A nanobody against a TusE/DsrC/DsvC family sulfur relay protein

The target, from a Hyphomicrobiales bacterium: MHDILHPSQTGQNNEFPNAPVGWTTTEAQEKALAFGIKLGEDHWELVKVLQGCYAEDQNPPVRRLCDALAAVFKPRGGRKYLQQLFPGGPVTQGCAIAGLEPPAGTTNGSVGSVQ

The starting nanobody: EVQLVESGGGLVQAGGSLRLSCAASGFTVSDNTMYWYRQAPGKEREWVAAIGDDDDTNYADSVKGRFTISRDNSKNTVYLQMNSLKPEDTAVYYCNVLRLLSGSRLKTYWGQGTQVTVSS

Predicted complex (target, then binder):
Amino acid sequence: MHDILHPSQTGQNNEFPNAPVGWTTTEAQEKALAFGIKLGEDHWELVKVLQGCYAEDQNPPVRRLCDALAAVFKPRGGRKYLQQLFPGGPVTQGCAIAGLEPPAGTTNGSVGSVQ
Amino acid sequence: EVQLVESGGGLVQAGGSLRLSCAASGFTVSDNTMYWYRQAPGKEREWVAAIGDDDDTNYADSVKGRFTISRDNSKNTVYLQMNSLKPEDTAVYYCNVLRLLSGSRLKTYWGQGTQVTVSS
């Protein structure tokens, strides 16, 4: 008989300080799998960036999200790299994985590229 | 140290105009996207306008055609020209900038805000 260690009860998610209430990395991985995305280090960084934007403004404009992602990912290949990470759109798929409602206008028909 | 100081707020009658200023220090305004936000009493903060380092501008639907964001790079200052003001424009107006810190951390810097009051 082993001692049953409860899942951590001490905010183990301090790596995601702006995560929505009830959001978990397991939930994010499940949603990413549904998109055909295997989450790596850069995907998780994008999730943190988006969660930060929503912490400061619950209804951020698409421009704000794109600017934040561009600031972080420009040295890594910018929009082209973001599209490789999230073929269905870094804002649209990123918000879904991050537990956030995507802003209006994220359904623009660019092939997998949403601002 | 990054600082943003808003000014130019005040009391104005509906239909009037005001120009807000955001004096920046600790960074170069023309190298960054600059934003105006506002917060009315009892409401959430909302985005108003942005001007990018490429001078591309964007506006919230509620202010399009009435407000103009601009900057003067020689003064390191951003402006919000507000025309045809309505009582619904009453709020504290903030400028801000989003900057990448070392270690890939983003930080938003906010000014202390300037009060705009539009009387009917």
């Amino acid at each position: 008989m082993h001692d049953i260690l409860h899942p951590s009860q001490t905010g183990q998610n301090n790596e995601f300080p702006n995560a929505p209430v009830g959001w978990t990395t397991t939930e994010a991985q499940e949603k990413a799998l549904a998109f055909g995305i295997k989450l790596g280090e850069d995907h998780w960084e994008l999730v943190k960036v988006l969660q930060g934007c929503y912490a400061e403004d619950q209804n951020p404009p698409v421009r704000r999200l794109c600017d934040a992602l561009a600031a972080v990912f420009k040295p890594r290949g910018g929009r082209k790299y973001l599209q490789q990470l999230f073929p269905g759109g870094p804002v649209t798929q990123g918000c879904a994985i991050a537990g956030l409602e995507p802003p209006a206008g994220t359904t623009n028909g660019s092939v997998g590229s949403v601002q | 140290e990054v600082q943003l100081v808003e000014s130019g707020g005040g009391l104005v009658q509906a239909g009037g105009s005001l120009r807000l200023s955001c004096a920046a220090s600790g960074f170069t305004v023309s190298d960054n996207t600059m934003y105006w936000y506002r917060q009315a009493p009892g409401k959430e903060r909302e985005w108003v306008a942005a001007i990018g380092d490429d001078d591309d501008t964007n506006y919230a639907d509620s202010v399009k055609g009435r407000f103009t964001i601009s900057r003067d790079n020689s003064k390191n200052t951003v402006y919000l020209q507000m025309n045809s003001l309505k009582p619904e424009d009453t709020a504290v107006y903030y400028c801000n900038v989003l900057r990448l810190l070392s270690g890939s951390r983003l930080k938003t810097y906010w000014g202390q805000g300037t009060q705009v009051t539009v009387s009917s």

The nanobody sits against a largely helical surface, where the target's charged Arg63, Arg64 and Asp67 lie beside its nonpolar Ala68 and Val72. All three CDR loops and part of the framework take part. Residues are numbered sequentially along each chain.

Every structure and outcome here is computed, and none is measured. Each trial mutates the current lead, initially the starting nanobody, and is compared with it. Mutations carry forward only when a variant becomes the lead.

1. What happens with lysines in place of the binder's Tyr35 (CDR1) and Leu98 (CDR3)? The pair is predicted to weaken binding sharply. Tyr35 lies against the target's Arg64 and hydrogen-bonds to its Asp67, while Leu98 rests on its Ala68. The variant has no reliable pose, perhaps because positive charges sit badly near Arg64.

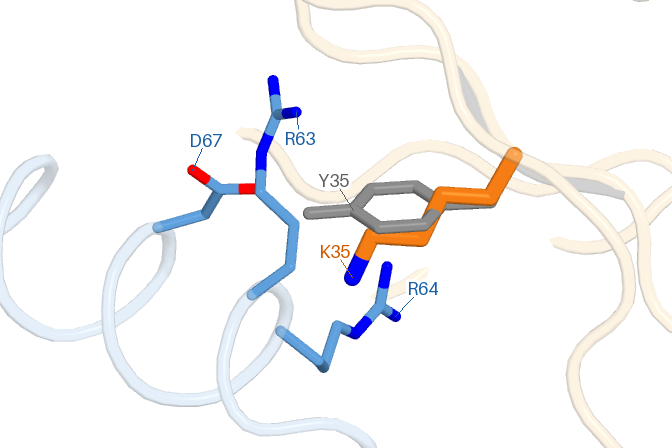
Lysine in place of Tyr35, overlaid on the earlier pose near target Arg63, Arg64 and Asp67, with the old side chain gray, the new one orange and the target's residues blue. In every panel, a dashed line is a polar contact in that particular model; a bond that most other predictions lack is treated as absent in the text.

2. How do proline in place of Asp56 and histidine in place of Asn58, both in the binder's CDR2, fare? They come out far behind in the prediction. Asp56 forms a salt bridge with the target's Arg63, and Asn58 hydrogen-bonds to it. Proline cannot supply that charge and may distort the loop; no convincing complex emerges.

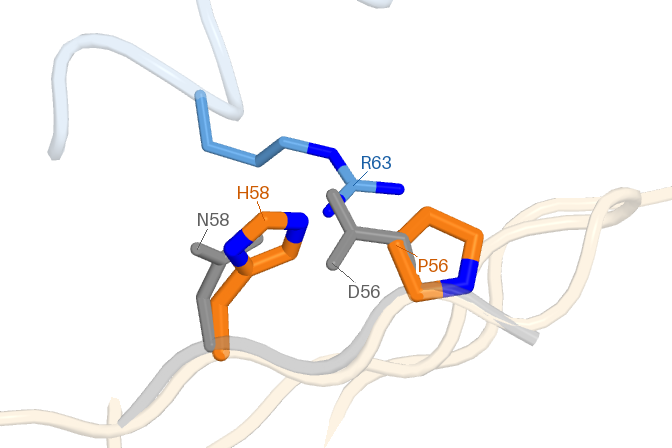
Proline at 56 and histidine at 58, overlaid on the earlier pose beside target Arg63.

3. What about arginine in place of Gly52 and serine in place of Asn58, again in CDR2? The modelled interaction gets much weaker. Gly52 only grazes the target's Arg63, while Asn58 hydrogen-bonds to it. The variant's placement is uncertain, but a bulky positive side chain could both crowd and repel Arg63.

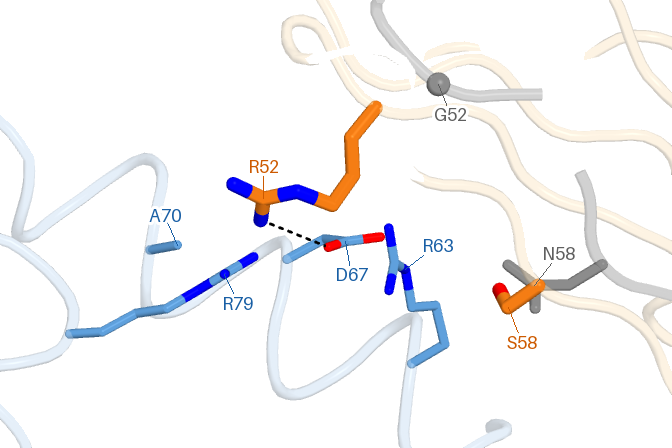
Arginine at 52 and serine at 58, with target Arg63, Asp67, Ala70 and Arg79.

4. What does tryptophan in place of the binder's Tyr35 do? It is predicted to strengthen binding and becomes the current lead. Tyrosine's hydrogen bond to the target's Asp67 goes, but the larger ring spreads across target Pro61, Arg63, Arg64 and Asp67. The binder's Thr33 now hydrogen-bonds to Asp67, its Tyr37 meets Arg64, and its Asp54 pairs with Arg63. A broad aromatic face probably suits the proline ring and the arginines' hydrocarbon stems.

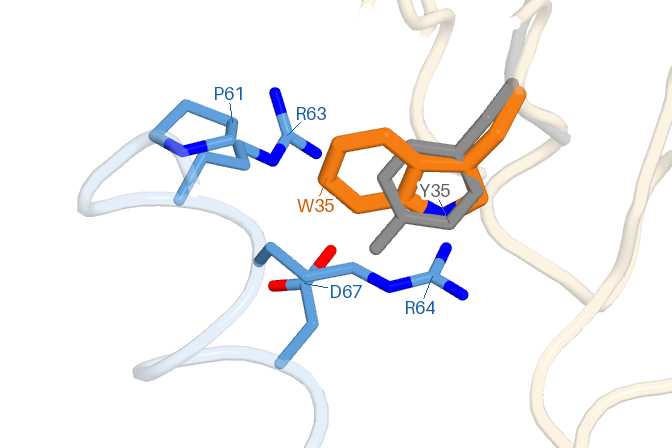
Tryptophan in place of Tyr35, with target Pro61, Arg63, Arg64 and Asp67.

5. What follows from valine in place of Asp56 (CDR2) and threonine in place of Asn96 (CDR3)? They are predicted to diminish binding. The salt bridge from position 56 to the target's Arg63 and the hydrogen bond from 96 to its Arg64 shrink to glancing contacts. The binder's Asp54 also lets go of Arg63, so lost charge pairing may contribute.

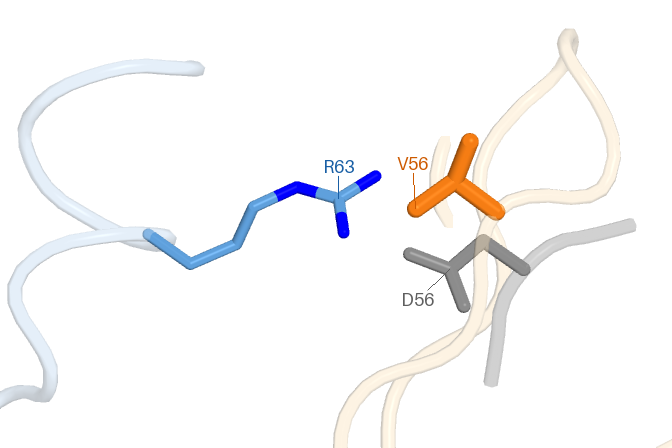
Valine in place of Asp56, beside target Arg63.

6. How does the binder respond to alanine in place of Thr33 (CDR1) and leucine in place of Asp56? The modelled interaction gets weaker. Ala33 touches the target's Asp67 without threonine's hydrogen bond, and Leu56 cannot form a salt bridge with its Arg63. New links, including binder Trp35 to Asp67 and binder Asp53 to target Lys74, apparently fail to compensate.

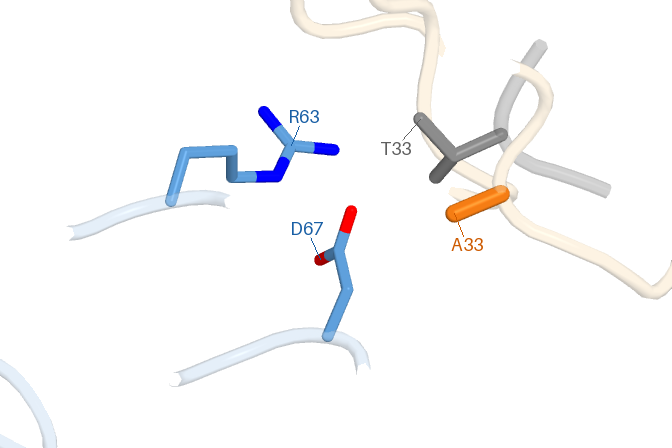
Alanine in place of Thr33, with target Arg63 and Asp67.

7. What if CDR3 has glycine in place of Leu106 and alanine in place of Thr108? This is predicted to be severely damaging. Leu106 covers the target's Ala68 and Val72, and Thr108 hydrogen-bonds to its Glu56. The smaller residues offer neither that nonpolar bulk nor the hydroxyl, which may be why no dependable pose is found.

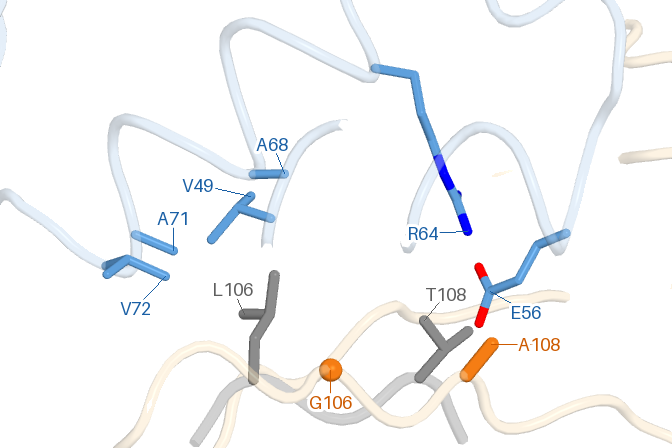
Glycine at 106 and alanine at 108, with target residues including Glu56, Ala68 and Val72.

8. Where do methionine in place of Thr33 and glutamate in place of Leu98 leave the binder? They come out far behind in the prediction, without a trustworthy pose. Methionine lacks the hydroxyl that Thr33 offers the target's Asp67. Glutamate puts charge where leucine meets target Ala68, possibly too near Asp67 as well.

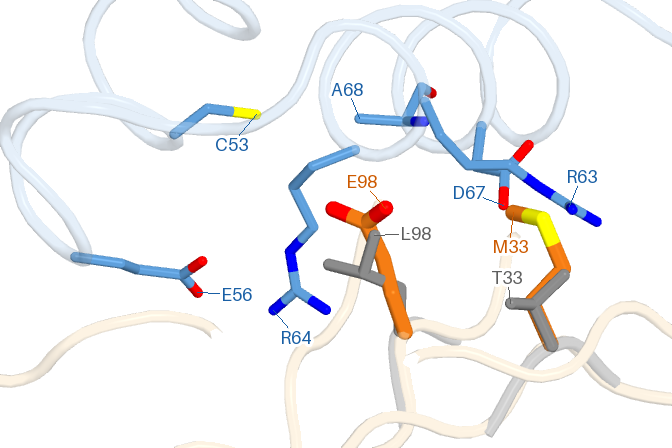
Methionine at 33 and glutamate at 98, overlaid on the earlier pose near target Arg64, Asp67 and Ala68.

9. What is the effect of glutamate in place of the binder's Asp56 and aspartate in place of its Thr108? They are predicted to weaken binding greatly. The longer acid at 56 keeps its charge yet loses the salt bridge to target Arg63, suggesting that geometry matters. Asp108 pairs with target Arg64, but trades threonine's hydrogen bond to target Glu56 for likely repulsion between the two acids.

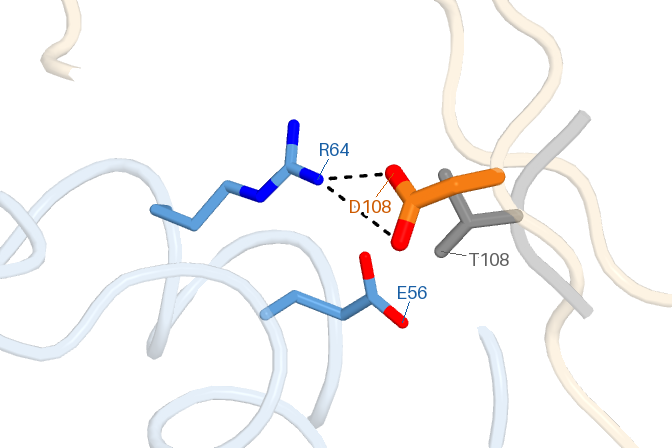
Aspartate in place of Thr108, with target Glu56 and Arg64.

10. How do leucine in place of Ser104 and asparagine in place of Thr108, both in CDR3, perform? The modelled interaction gets much weaker. Leu104, like serine, only skims the target's Glu45 and Arg76. Asn108 still touches target Glu56 but hydrogen-bonds to Arg64 instead. As in trial 9, the bond to Glu56 goes and the binder's Trp35 slips off target Asp67; either could contribute.

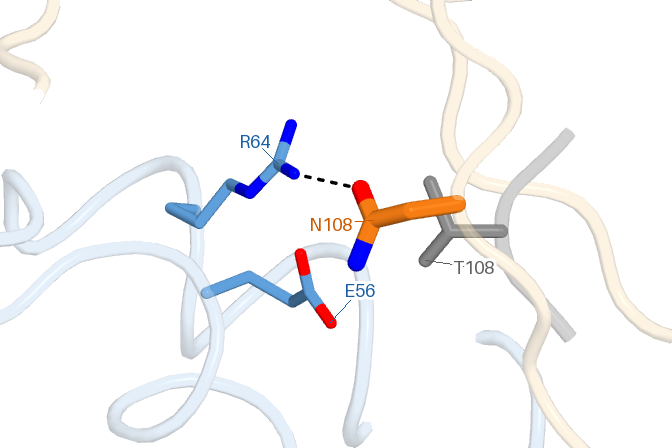
Asparagine in place of Thr108, with target Glu56 and Arg64.

11. What comes of valine in place of Trp35 and phenylalanine in place of Leu100 (CDR3)? They are predicted to diminish binding drastically, and the variant cannot be placed with confidence. Valine is probably too small to cover the target's Pro61, Arg63 and Arg64 as tryptophan does. Phenylalanine may also be too bulky where leucine meets target Val72.

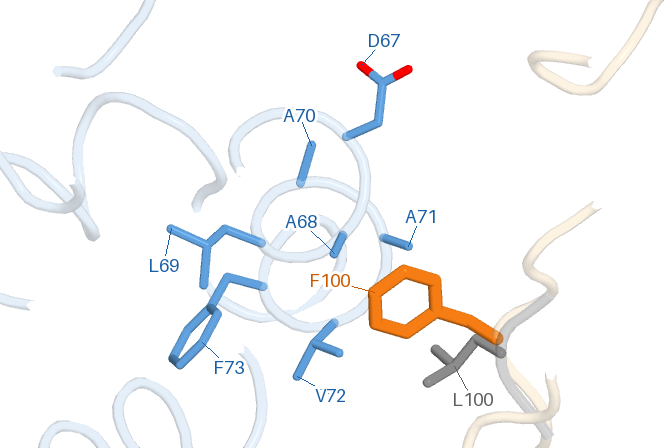
Phenylalanine in place of Leu100, overlaid on the earlier pose along target Asp67 to Phe73.

12. What about glutamine in place of Asn96 and phenylalanine in place of Ser104? This pair comes out far behind in the prediction. Asn96 hydrogen-bonds to the target's Arg64, while Ser104 brushes its Glu45, Val72 and Arg76. Both replacements are larger, but without a credible pose, crowding is only a guess.

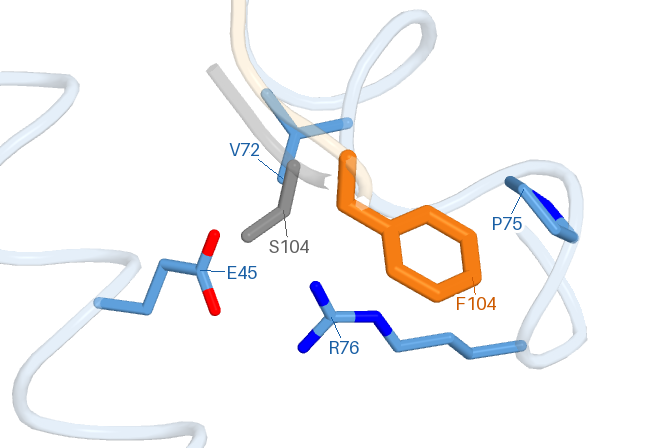
Phenylalanine in place of Ser104, overlaid on the earlier pose near target Glu45, Val72, Pro75 and Arg76.

13. What happens in CDR2 with tyrosine in place of Ala50 and aspartate in place of Asn58? The pair is predicted to boost binding and becomes the current lead. Alanine has no lasting target contact, whereas Tyr50 lies against the target's Arg63; Asp58 gives up asparagine's hydrogen bond there. The binder's Thr33 and Asp53 now engage Arg63, and its Leu100 meets target Ala71, though Trp35 leaves Asp67. An aromatic ring suits arginine's flat, charged end, but neither mutation is tested alone.

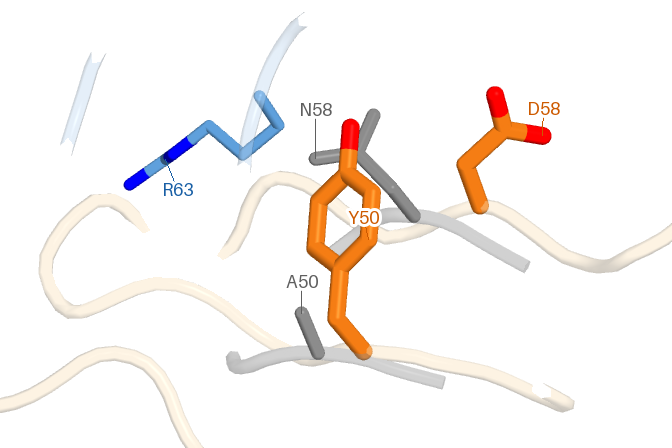
Tyrosine at 50 and aspartate at 58, beside target Arg63.

14. How do isoleucine in place of Met34 (CDR1) and glycine in place of Asn96 fare? They are predicted to be advantageous, and both enter the current lead. Position 34 has no steady target contact either way, and glycine drops the hydrogen bond to target Arg64. Elsewhere, binder Tyr37 gains a hydrogen bond to target Asp57, and binder Ser104 one to target Glu45. The local contacts do not explain the result; the binder may settle differently.

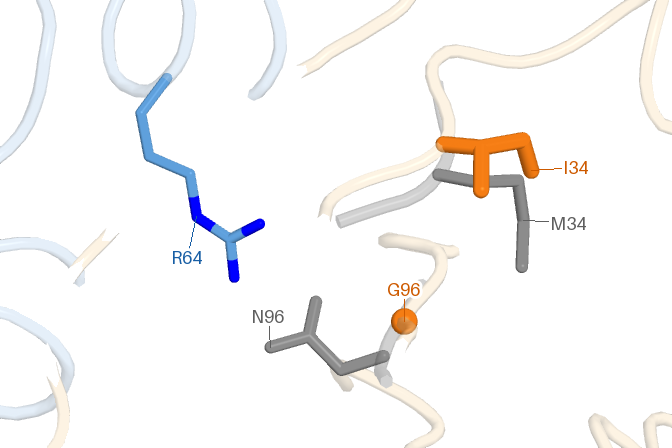
Isoleucine at 34 and glycine at 96, with target Arg64.

15. What follows from asparagines in place of Thr33 and Gly96? The modelled interaction gets weaker. Asn96 regains the hydrogen bond to target Arg64, and Asn33 keeps threonine's bond to target Asp67 but not to Arg63. The binder's Asp53 and Asp54 release Arg63 while its Asp58 takes hold, an exchange that may be unfavorable.

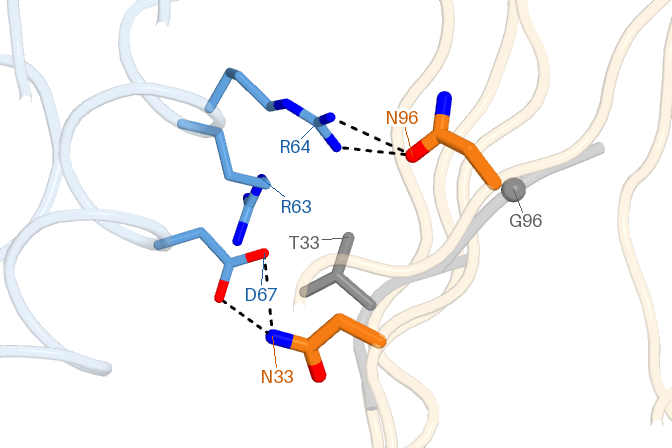
Asparagines at 33 and 96, with target Arg63, Arg64 and Asp67.

16. What do methionine in place of Leu98 and valine in place of Leu100 do? They are predicted to be tolerated, with no clear change, so the lead stays. Met98 extends leucine's contact with target Ala68 to Arg64 and Asp67, and Val100 still meets target Ala71. Binder Ser104 loses target Glu45. These positions seem to allow some nonpolar variation.

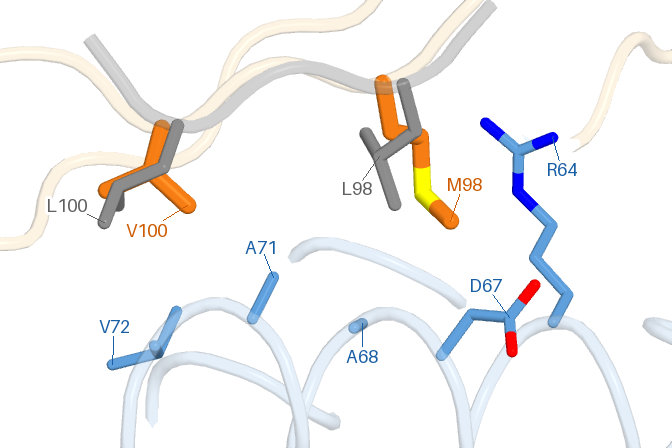
Methionine at 98 and valine at 100, with target Arg64, Asp67, Ala68, Ala71 and Val72.

17. What about leucine in place of Trp35 and glutamine in place of Leu98? They are predicted to weaken binding. Leu35 keeps the target's Arg64 but not its Pro61 or Arg63. Gln98 leaves target Ala68 and hydrogen-bonds to Arg64, including its backbone. The polar gains apparently do not repay the lost packing.

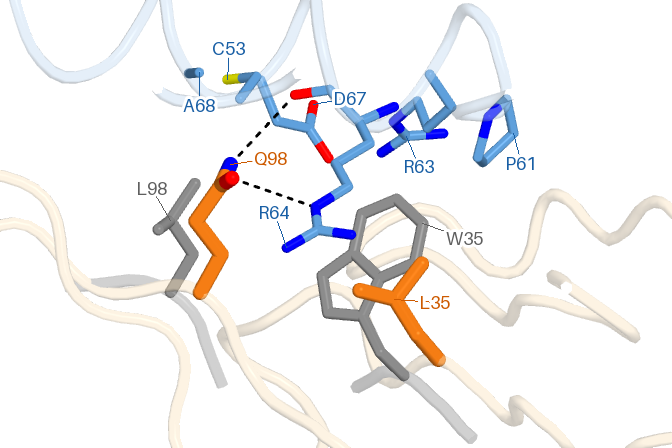
Leucine at 35 and glutamine at 98, with target residues including Pro61, Arg63, Arg64 and Ala68.

18. How does the binder take arginine in place of Thr33 and glutamate in place of Asp53 (CDR2)? The mutations are predicted to be highly damaging, leaving no reliable pose. Thr33 hydrogen-bonds to the target's Arg63 and Asp67, and Asp53 forms a salt bridge with Arg63. The new arginine may repel Arg63, and the longer acid may miss it.

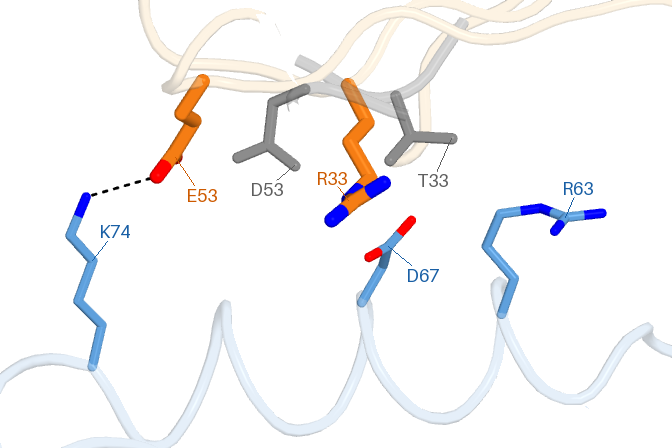
Arginine at 33 and glutamate at 53, with target Arg63, Asp67 and Lys74.

19. What results from valine in place of Thr33 and tyrosine in place of Trp35? They come out far behind in the prediction. Valine has threonine's shape without its hydroxyl, so it touches target Asp67 but hydrogen-bonds to neither that residue nor Arg63. Tyr35 bonds to Asp67 and keeps Arg64, but loses target Pro61 and Arg63. The preference for tryptophan in trial 4 probably explains part of the drop.

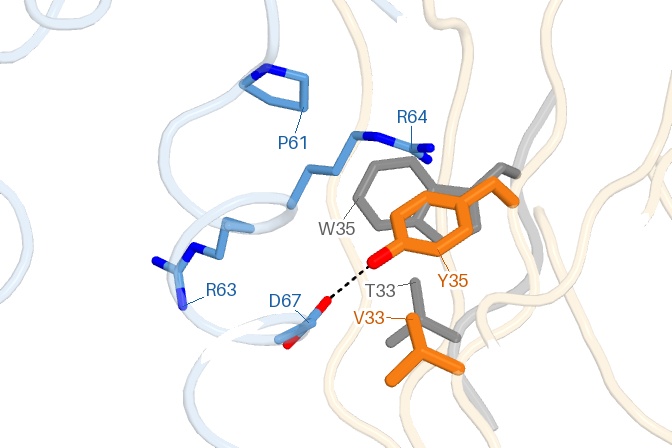
Valine at 33 and tyrosine at 35, with target Pro61, Arg63, Arg64 and Asp67.

The best design is the lead from trial 14, carrying Ile34, Trp35, Tyr50, Asp58 and Gly96. It has a confidently modelled interface and is predicted to bind far more strongly than the starting nanobody.

Its sequence: EVQLVESGGGLVQAGGSLRLSCAASGFTVSDNTIWWYRQAPGKEREWVAYIGDDDDTDYADSVKGRFTISRDNSKNTVYLQMNSLKPEDTAVYYCGVLRLLSGSRLKTYWGQGTQVTVSS

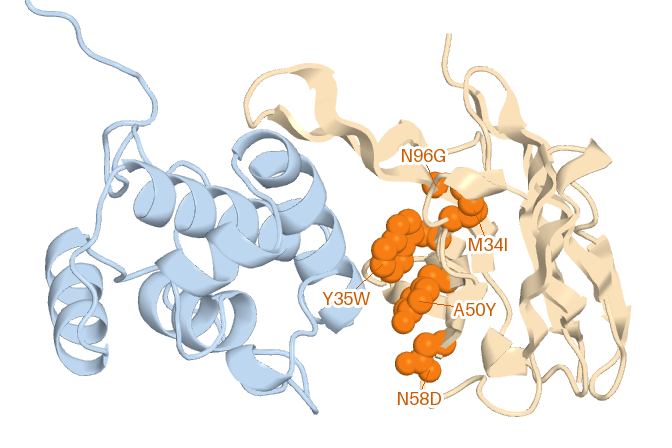
The final complex, with the target pale blue, the binder pale orange and side chains that differ from the start as orange spheres.

For this target, the predictions favor aromatic and acidic side chains around its Arg63. Tryptophan at binder position 35, the only mutation tested alone, covers target Pro61, Arg63 and Arg64. The binder's Tyr50 flanks Arg63, its Asp53, Asp54 and Asp56 supply salt bridges, and its small, polar Thr33 links Arg63 to Asp67. In the framework, Trp47 meets target Pro61 and Tyr37 bonds to target Asp57.

In CDR3, the predictions favor aliphatic residues at 98, 100 and 106 against the target's Ala68, Ala71 and Val72. Small hydroxyl side chains at 104 and 108 reach target Glu45 and Glu56, and glycine serves at 96. Judging from paired mutations, the things to avoid are positive charge near the target's arginines, charge at binder position 98, an acid facing target Glu56, a smaller residue at 35, and replacement of the binder's Thr33, Asp56 or Thr108.